The target is a DUF6334 family protein from Gammaproteobacteria.

Target sequence: MDVKLSELVESAGILEEVSSYGPQELPGEITQILLRFEHSSCVFCVIDDTDEICLKSFEEGSLLAERTSPTVFHKCIGNKLTWAWEMRNNQGYSDALKFEFSSGVSVELVVMASSIKQYLVSEL

Starting minibinder sequence: DEVLYFRVAQDPKGNYWSGLAVEDEDGNYVTSIEEELPGFTEEEVDELLEEAAEKPEYHVKESYRKRR

In silico complex, binder last:
């Protein structure tokens, strides 16, 4: 919550790198995603108690064990972030985000059971 | 057989929208942004979400095992 998605959309620029992280003891879980843009970096983190996702600047985050599996954001490298959505579920929790890139590709992140699920969405 | 979830989405300008998340049998999950909610306050959004949680056509989080 320390960084607003609107500020990221306005100023981050081209996505350059992506990496994901999670607890060492749970190697299949992803609880942090780092996005490195041309002009800023940010980390999306799970809030365990409510399965919410929050956005923090990289300087404020402590990263867990790095995952080796590629993320769906890999297909967005080289493209500009153009729009984004913060979404709340019908329990009132902010458990999802959607990112739109200049290529027309979107990525949706949803927290489930304290883990971030990632979905690639292509626009026609 | 599709699983529907109600959501409220907020755009970068602070405007609220309704959305429906659809999960298919393969576990693919996609949120469709549906209608703008012009002039909604935070309290009105909370009320809308509470009403949606009571509707039988919408799932709540504990049903997620049927995801795409």
């Amino acid at each position: 919550m320390d960084v607003k998605l609107s500020e990221l959309v306005e100023s981050a620029g081209i996505l350059e790198e992506v990496s994901s992280y999670g607890p060492q003891e749970l190697p299949g879980e992803i609880t942090q995603i780092l996005l490195r843009f041309e002009h800023s970096s940010c980390v999306f983190c799970v809030i365990d108690d409510t399965d919410e996702i929050c956005l923090k600047s990289f300087e404020e985050g402590s990263l867990l064990a790095e995952r080796t599996s590629p993320t769906v954001f890999h297909k967005c490298i080289g493209n500009k972030l153009t729009w984004a959505w913060e979404m709340r579920n019908n329990q009132g929790y902010s458990d999802a985000l959607k990112f739109e890139f200049s290529s027309g590709v979107s990525v949706e992140l949803v927290v489930m059971a304290s883990s971030i699920k990632q979905y690639l969405v292509s626009e026609l | 057989d599709e699983v529907l979830y109600f959501r409220v989405a907020q755009d970068p300008k602070g405007n609220y929208w309704s959305g429906l998340a659809v999960e298919d049998e393969d576990g693919n999950y996609v949120t469709s942004i549906e209608e703008e909610l012009p002039g909604f306050t935070e309290e009105e959004v909370d009320e809308l979400l509470e009403e949606a949680a009571e509707k039988p056509e919408y799932h709540v989080k504990e049903s997620y095992r049927k995801r795409r």

All structures and outcomes here are computed predictions, judged at the interface rather than measured.

The first mutant carries the binder swaps Ala9Glu, Pro12Ala and Asn28Gln. Ala9 rests against target Trp85 and Met87, loop residue Pro12 against target Ser6, Val9, Trp83 and Ala84, and Asn28 grazes target Tyr119. Predicted affinity decreases. Ala12 and Gln28 gain hydrogen bonds, but positions 9 and 12 lose their contacts with the target's tryptophans, which may cost more.

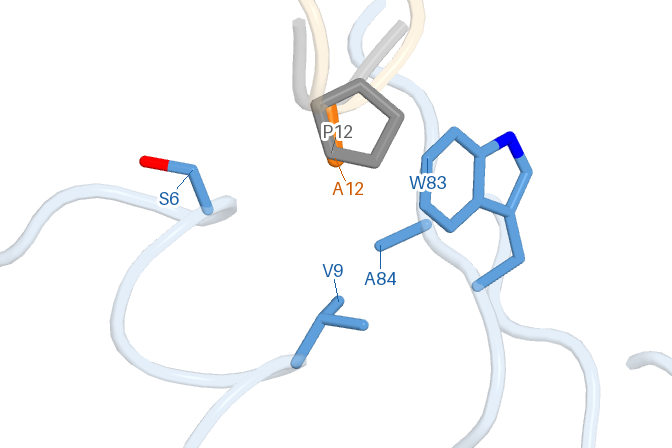
Pro12Ala, with the old side chain gray, the new one orange, and target Ser6, Val9, Trp83 and Ala84 blue. Each close-up shows one of several predicted models, with close polar atoms joined by dashes; a bond that most other predictions lack is treated as absent in the text.

Ala9Arg and Pro12Ile alter two of the same binder sites, alongside Arg67Met outside the interface. The combination is predicted to impair binding. Ile12 keeps the proline's contacts and adds target Leu5, so a likelier cause is Arg9, which brings positive charge near target Lys98.

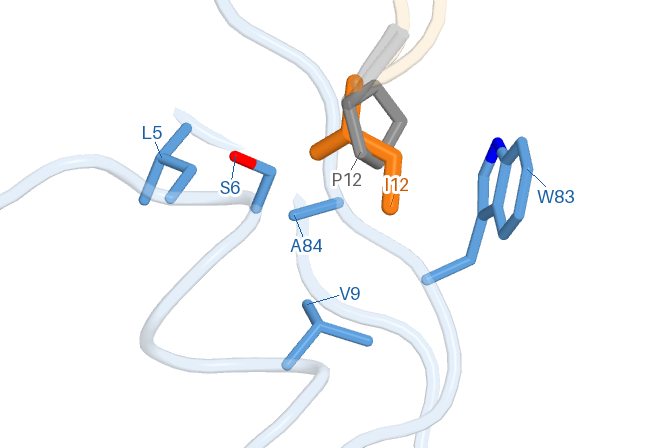
Pro12Ile beside target Leu5, Ser6, Val9, Trp83 and Ala84.

Next, Ala9Ser joins Lys13Glu and Thr31Val. Binder Lys13 touches target Trp83, while Thr31, in the third strand, contacts target Met87 and hydrogen-bonds to Lys98 and Glu108. These swaps are predicted to be damaging. Glu13 still meets the tryptophan, but Val31 loses the hydrogen bonds, and neither it nor Ser9 reaches target Met87. The losses may act together.

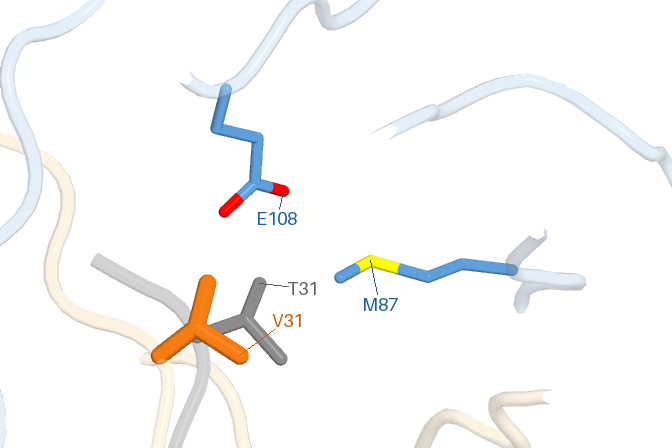
Thr31Val with target Met87 and Glu108.

Lys13Tyr and Thr31Ser revisit those sites, together with Gln10Glu, where the binder's first strand pairs with the backbone of target Glu86. Predicted affinity increases, making this the best design so far. The backbone pairing persists. Tyr13 spans target Trp83, Ser6 and Glu10, hydrogen-bonding to that glutamate, while Ser31 bonds to target Glu108 and the backbone of Ser122. The ring's wider reach and the new backbone bond could both contribute.

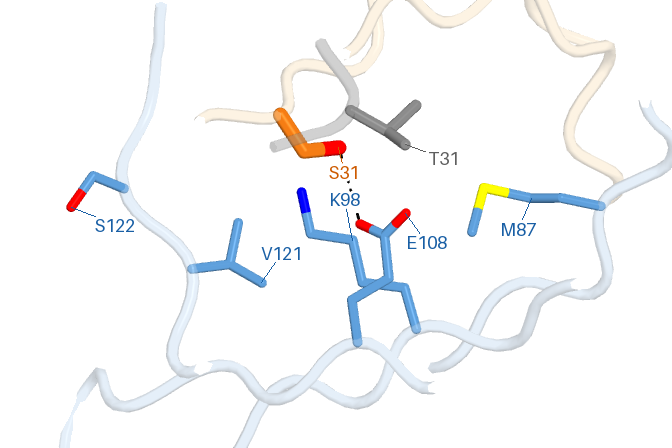
Thr31Ser among target Met87, Lys98, Glu108, Val121 and Ser122.

Onto this design go Glu10Arg, Glu23Trp and Ser31Arg, replacing residues that hydrogen-bond to target Glu86, to Tyr119, and to Glu108 and Ser122, respectively. Predicted affinity is essentially unchanged, and the swaps are not kept. Arg10 preserves the backbone bond, whereas Arg31 gives up the serine's bonds. Trp23, lying against target Met112 and Tyr119, may compensate.

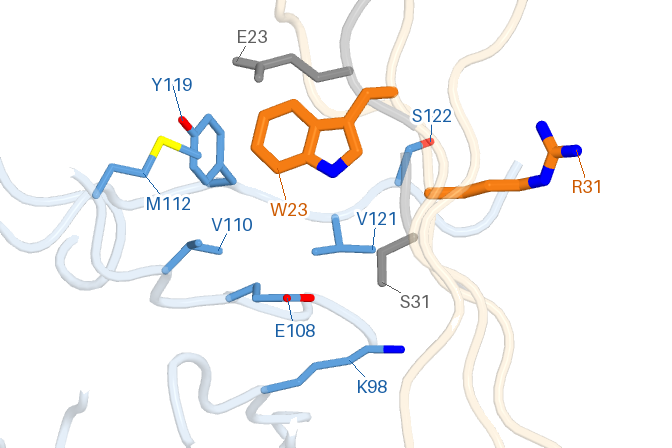
Ser31Arg and Glu23Trp with target residues including Glu108, Met112, Tyr119 and Ser122.

Another mutant combines Ala9Arg, Ile33Leu, Glu42Arg and Leu49Ala. Binder Ala9 and Ile33 touch target Trp85; in the binder's helix, Glu42 forms a salt bridge with target Arg88 and Leu49 meets target Asn90. Predicted affinity decreases sharply. Arg9 now neighbors target Lys98, and Arg42 neighbors target Arg88. Repulsion probably compounds the contact lost at positions 33 and 49.

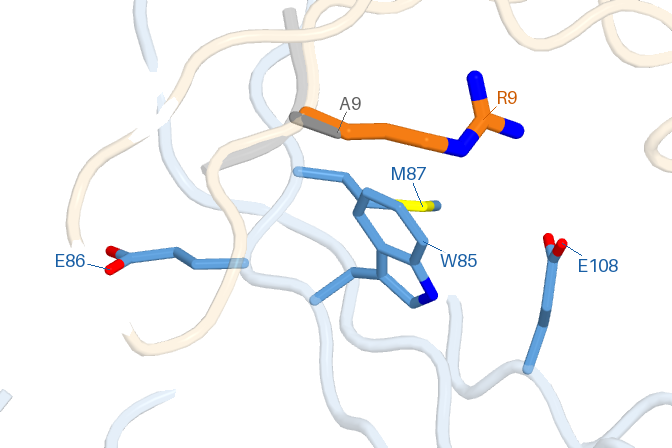
Ala9Arg with target Trp85, Glu86, Met87 and Glu108.

Glu10Asp, Asp11Val and Tyr64Met follow. Binder Glu10 pairs with target Glu86, Asp11 lies against target Trp83 and Trp85, and Tyr64 skims target Asp49, Asp51 and Ser114. The set is predicted to be severely damaging. The binder cannot be placed reliably, so contacts offer no explanation, though aspartate's low strand propensity could matter at position 10.

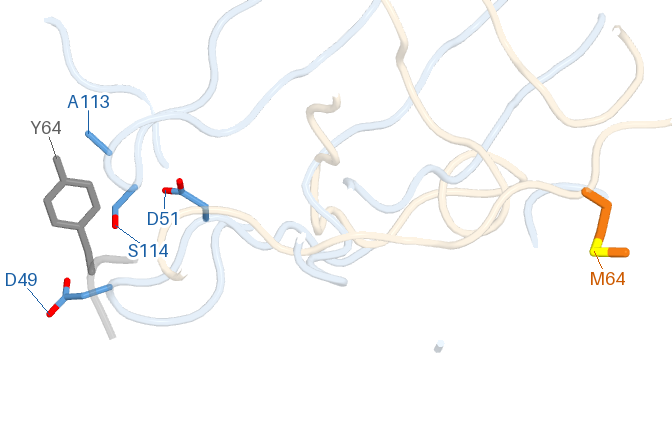
Tyr64Met laid onto the earlier design's pose, near target Asp49, Asp51, Ala113 and Ser114.

Leu20Trp, Ser31His and Leu49Asn replace a binder leucine that brushes target Leu124, the serine bonded to target Glu108 and Ser122, and the leucine against target Asn90. They are predicted to impair binding. Trp20 finds no lasting partner, while Asn49 adds a bond to target Asn89. His31 holds target Glu108 but not Ser122, and binder Arg7 and Tyr29 also lose contacts, suggesting that added bulk disturbs this region.

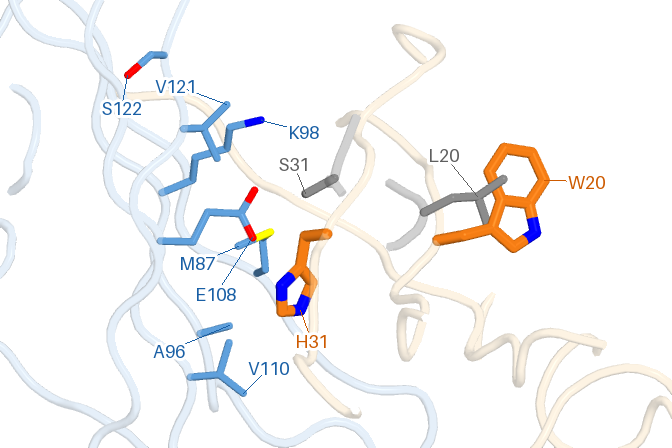
Ser31His and Leu20Trp with target residues including Met87, Lys98, Glu108 and Ser122.

The next swaps are Tyr5Gln, Arg7His and Val22Gly. Binder Tyr5 hardly reaches the target, Val22 touches target Leu124, and Arg7 lies along target Met87, Arg88, Asn89 and Ala96, with salt bridges to Asp95 and Glu108. The mutant is predicted to be tolerated, without gain, and is set aside. His7 retains only target Met87 and Gly22 loses contact, but a hydrogen bond from Gln5 to target Asn90 may offset this.

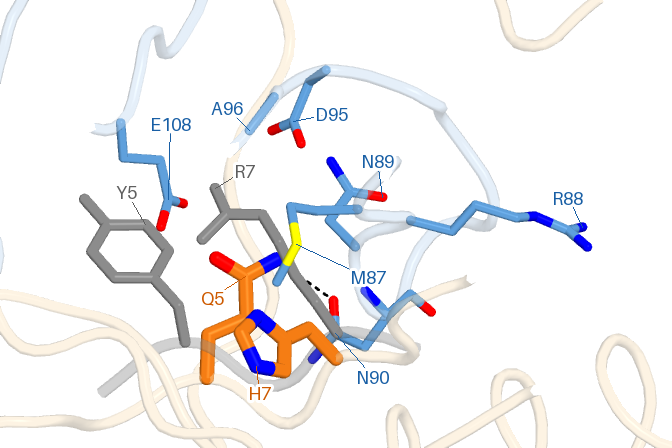
Arg7His and Tyr5Gln with target residues including Met87, Asn90, Asp95 and Glu108.

Of the binder residues changed by Asp1Gly, Gly19Ala, Val30Tyr and Glu47Arg, only Val30 steadily touches the target, at Glu123 and Leu124. Together the swaps are predicted to improve binding, and this becomes the best design so far. Tyr30 extends to target Ser122, Ala19 grazes target Met87, and the other two remain out of contact. Broader coverage of the target's C-terminus is a plausible reason, although no swap is tested alone.

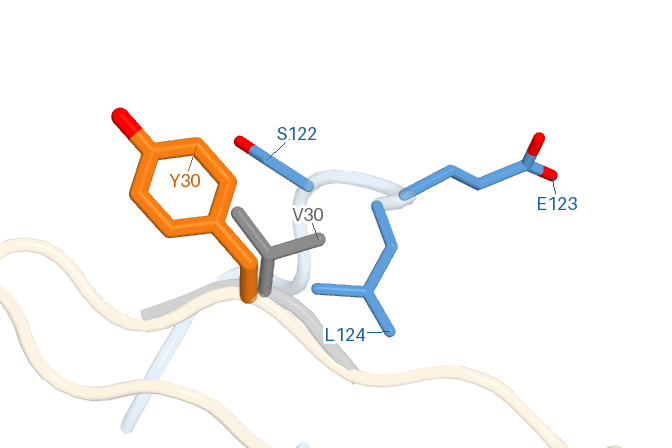
Val30Tyr beside target Ser122, Glu123 and Leu124.

From there, Arg7Met, Asp11Glu, Tyr30Asn and Ser63Asp alter the binder's contacts with target Asp95, the tryptophan pair, the C-terminus and the Asp49 backbone, respectively. Predicted affinity decreases. The binder shifts, and although Glu11 keeps both tryptophans, Met7 cannot form a salt bridge, Asn30 makes only glancing contact and Asp63 disengages. These losses probably add up.

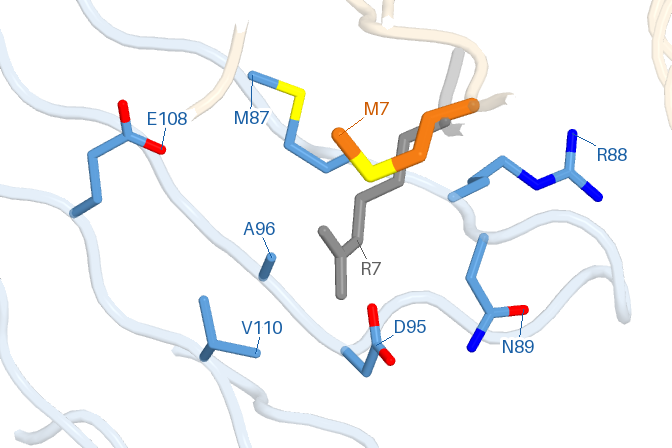
Arg7Met with target residues including Met87, Arg88, Asn89 and Asp95.

Glu50Ala, Glu54Lys and Glu62Asp affect peripheral binder glutamates that at most brush target Asn90 or Gln91. Predicted affinity holds steady, and the swaps are not carried forward. The replacements engage the target no more closely, which likely explains the indifference.

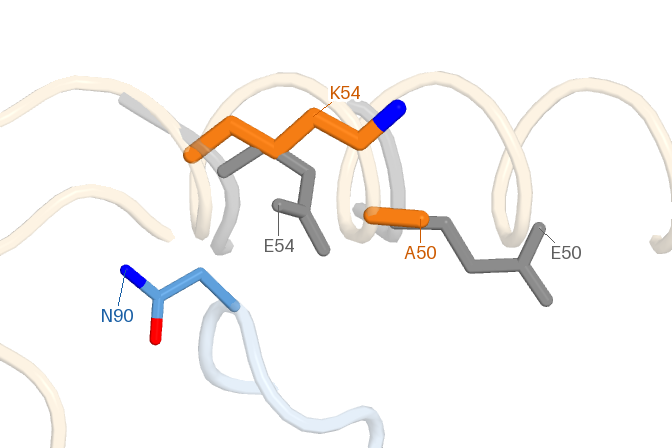
Glu50Ala and Glu54Lys with target Asn90.

Phe6Arg, Val8Gln, Leu20Phe and Val22Pro change the binder's first two strands. Phe6 and Val8 pair with the backbones of target Asn90 and Arg88, while Val22 and, faintly, Leu20 touch target Leu124. The mutant is predicted to impair binding greatly. No dependable bound arrangement emerges, leaving the cause uncertain; proline, which lacks an amide hydrogen, may disrupt the binder's sheet.

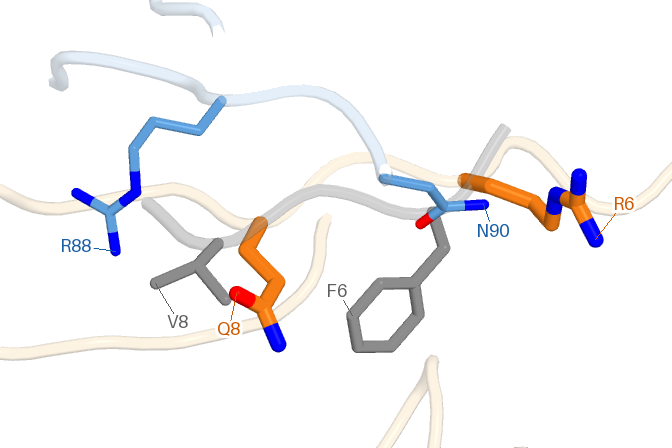
Val8Gln and Phe6Arg with target Arg88 and Asn90.

In another mutant, Tyr29Gln accompanies Ser31Pro, Leu49Pro and Glu50Arg. Binder Tyr29 covers target Val110 and Tyr119 and, like Ser31, bonds to target Glu108; Leu49 and Glu50 lie by target Asn90. A large decrease in predicted affinity follows. Gln29 and Pro31 lose their hydrogen bonds, and binder Glu42 loses its salt bridge. Prolines within a strand and a helix may distort both, adding to the loss of the aromatic ring.

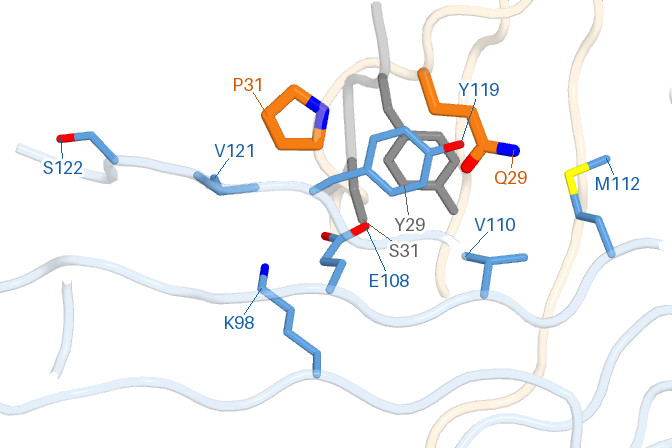
Tyr29Gln and Ser31Pro with target residues including Glu108, Val110, Tyr119 and Ser122.

Ser31Asn replaces the same serine, this time with Glu50Tyr, Ala52Asn and His59Ser. Binder Glu50 and Ala52 skim target Asn90, to which His59 bonds through its backbone. This set is predicted to be damaging. Asn31 still bonds to target Glu108 but releases Ser122, and the other new residues make no steady contact. The binder also moves, which may explain why its Tyr29 parts from target Glu108.

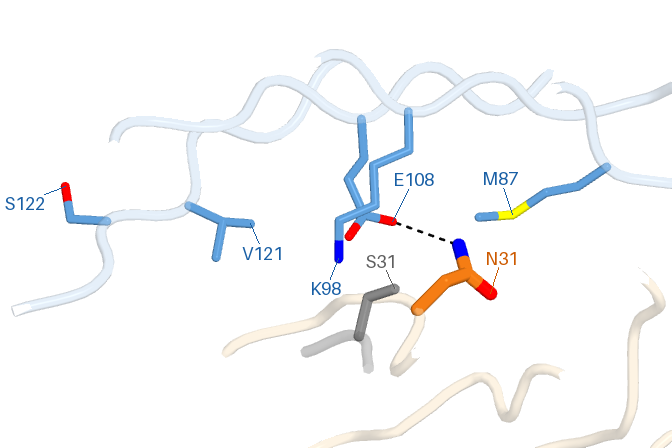
Ser31Asn among target Met87, Lys98, Glu108, Val121 and Ser122.

Arg7Val, Tyr29Phe, His59Pro and Lys61Arg come together. Binder Arg7 and Lys61 both form salt bridges with target Asp95, while Tyr29 and His59 bond to target Glu108 and Asn90. Predicted affinity decreases steeply. Phe29 keeps hydrophobic contact, but all those polar links vanish, as does the backbone bond from binder Phe6 to target Asn90. Their combined loss is the likely cause.

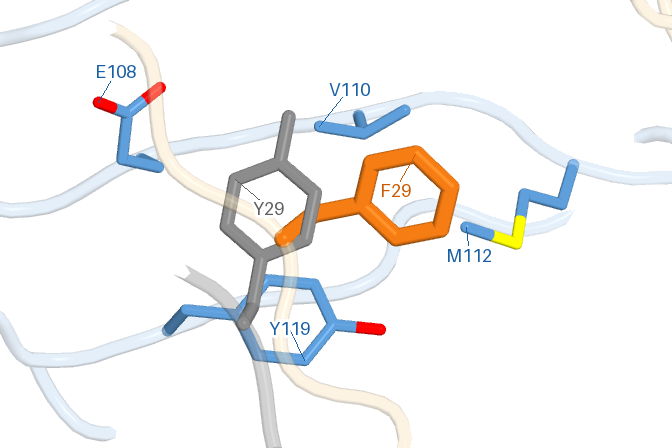
Tyr29Phe with target Glu108, Val110, Met112 and Tyr119.

The best design overall carries Gln10Glu, Lys13Tyr and Thr31Ser, plus Asp1Gly, Gly19Ala, Val30Tyr and Glu47Arg. Its interface is modelled with confidence, and its predicted affinity is far above that of the start.

Final sequence: GEVLYFRVAEDPYGNYWSALAVEDEDGNYYSSIEEELPGFTEEEVDRLLEEAAEKPEYHVKESYRKRR

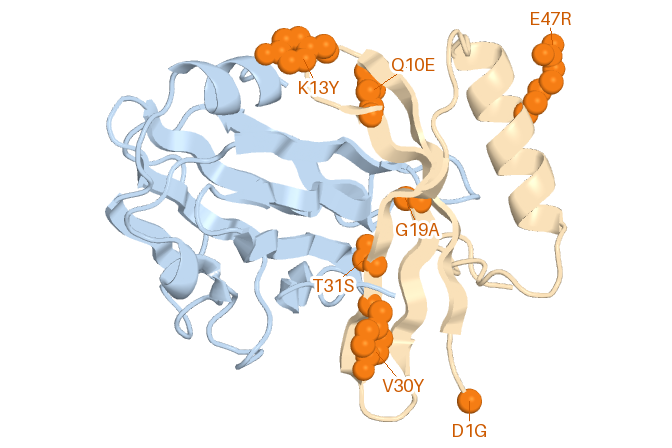
The final complex, with the target pale blue, the binder pale orange and side chains that differ from the start as orange spheres.

For this target, the predictions favor a binder strand whose positions 6, 8 and 10 pair with the backbone of target Asn90, Arg88 and Glu86. Around target Trp83 and Trp85, they favor a small Ala9 with Asp11, Pro12, an aromatic Tyr13, and hydrophobic Trp17 and Ile33. In the binder's third strand, they favor tyrosines at 29 and 30 and a small, polar serine at 31, covering target Glu108, Tyr119 and the C-terminus. A bond from position 31 to target Glu108 is, by itself, neither sufficient nor indispensable.

The favored charges are complementary: acidic binder residues 42 and 46 face target Arg88, and basic residues 7 and 61 face target Asp95, although histidine at 7 is tolerated in one combination. The predictions argue against positive charge near target Lys98 or Arg88, prolines within the binder's strands or helix, and the removal of several polar links at once. Because every mutant bundles swaps, each preference at a single position remains an inference.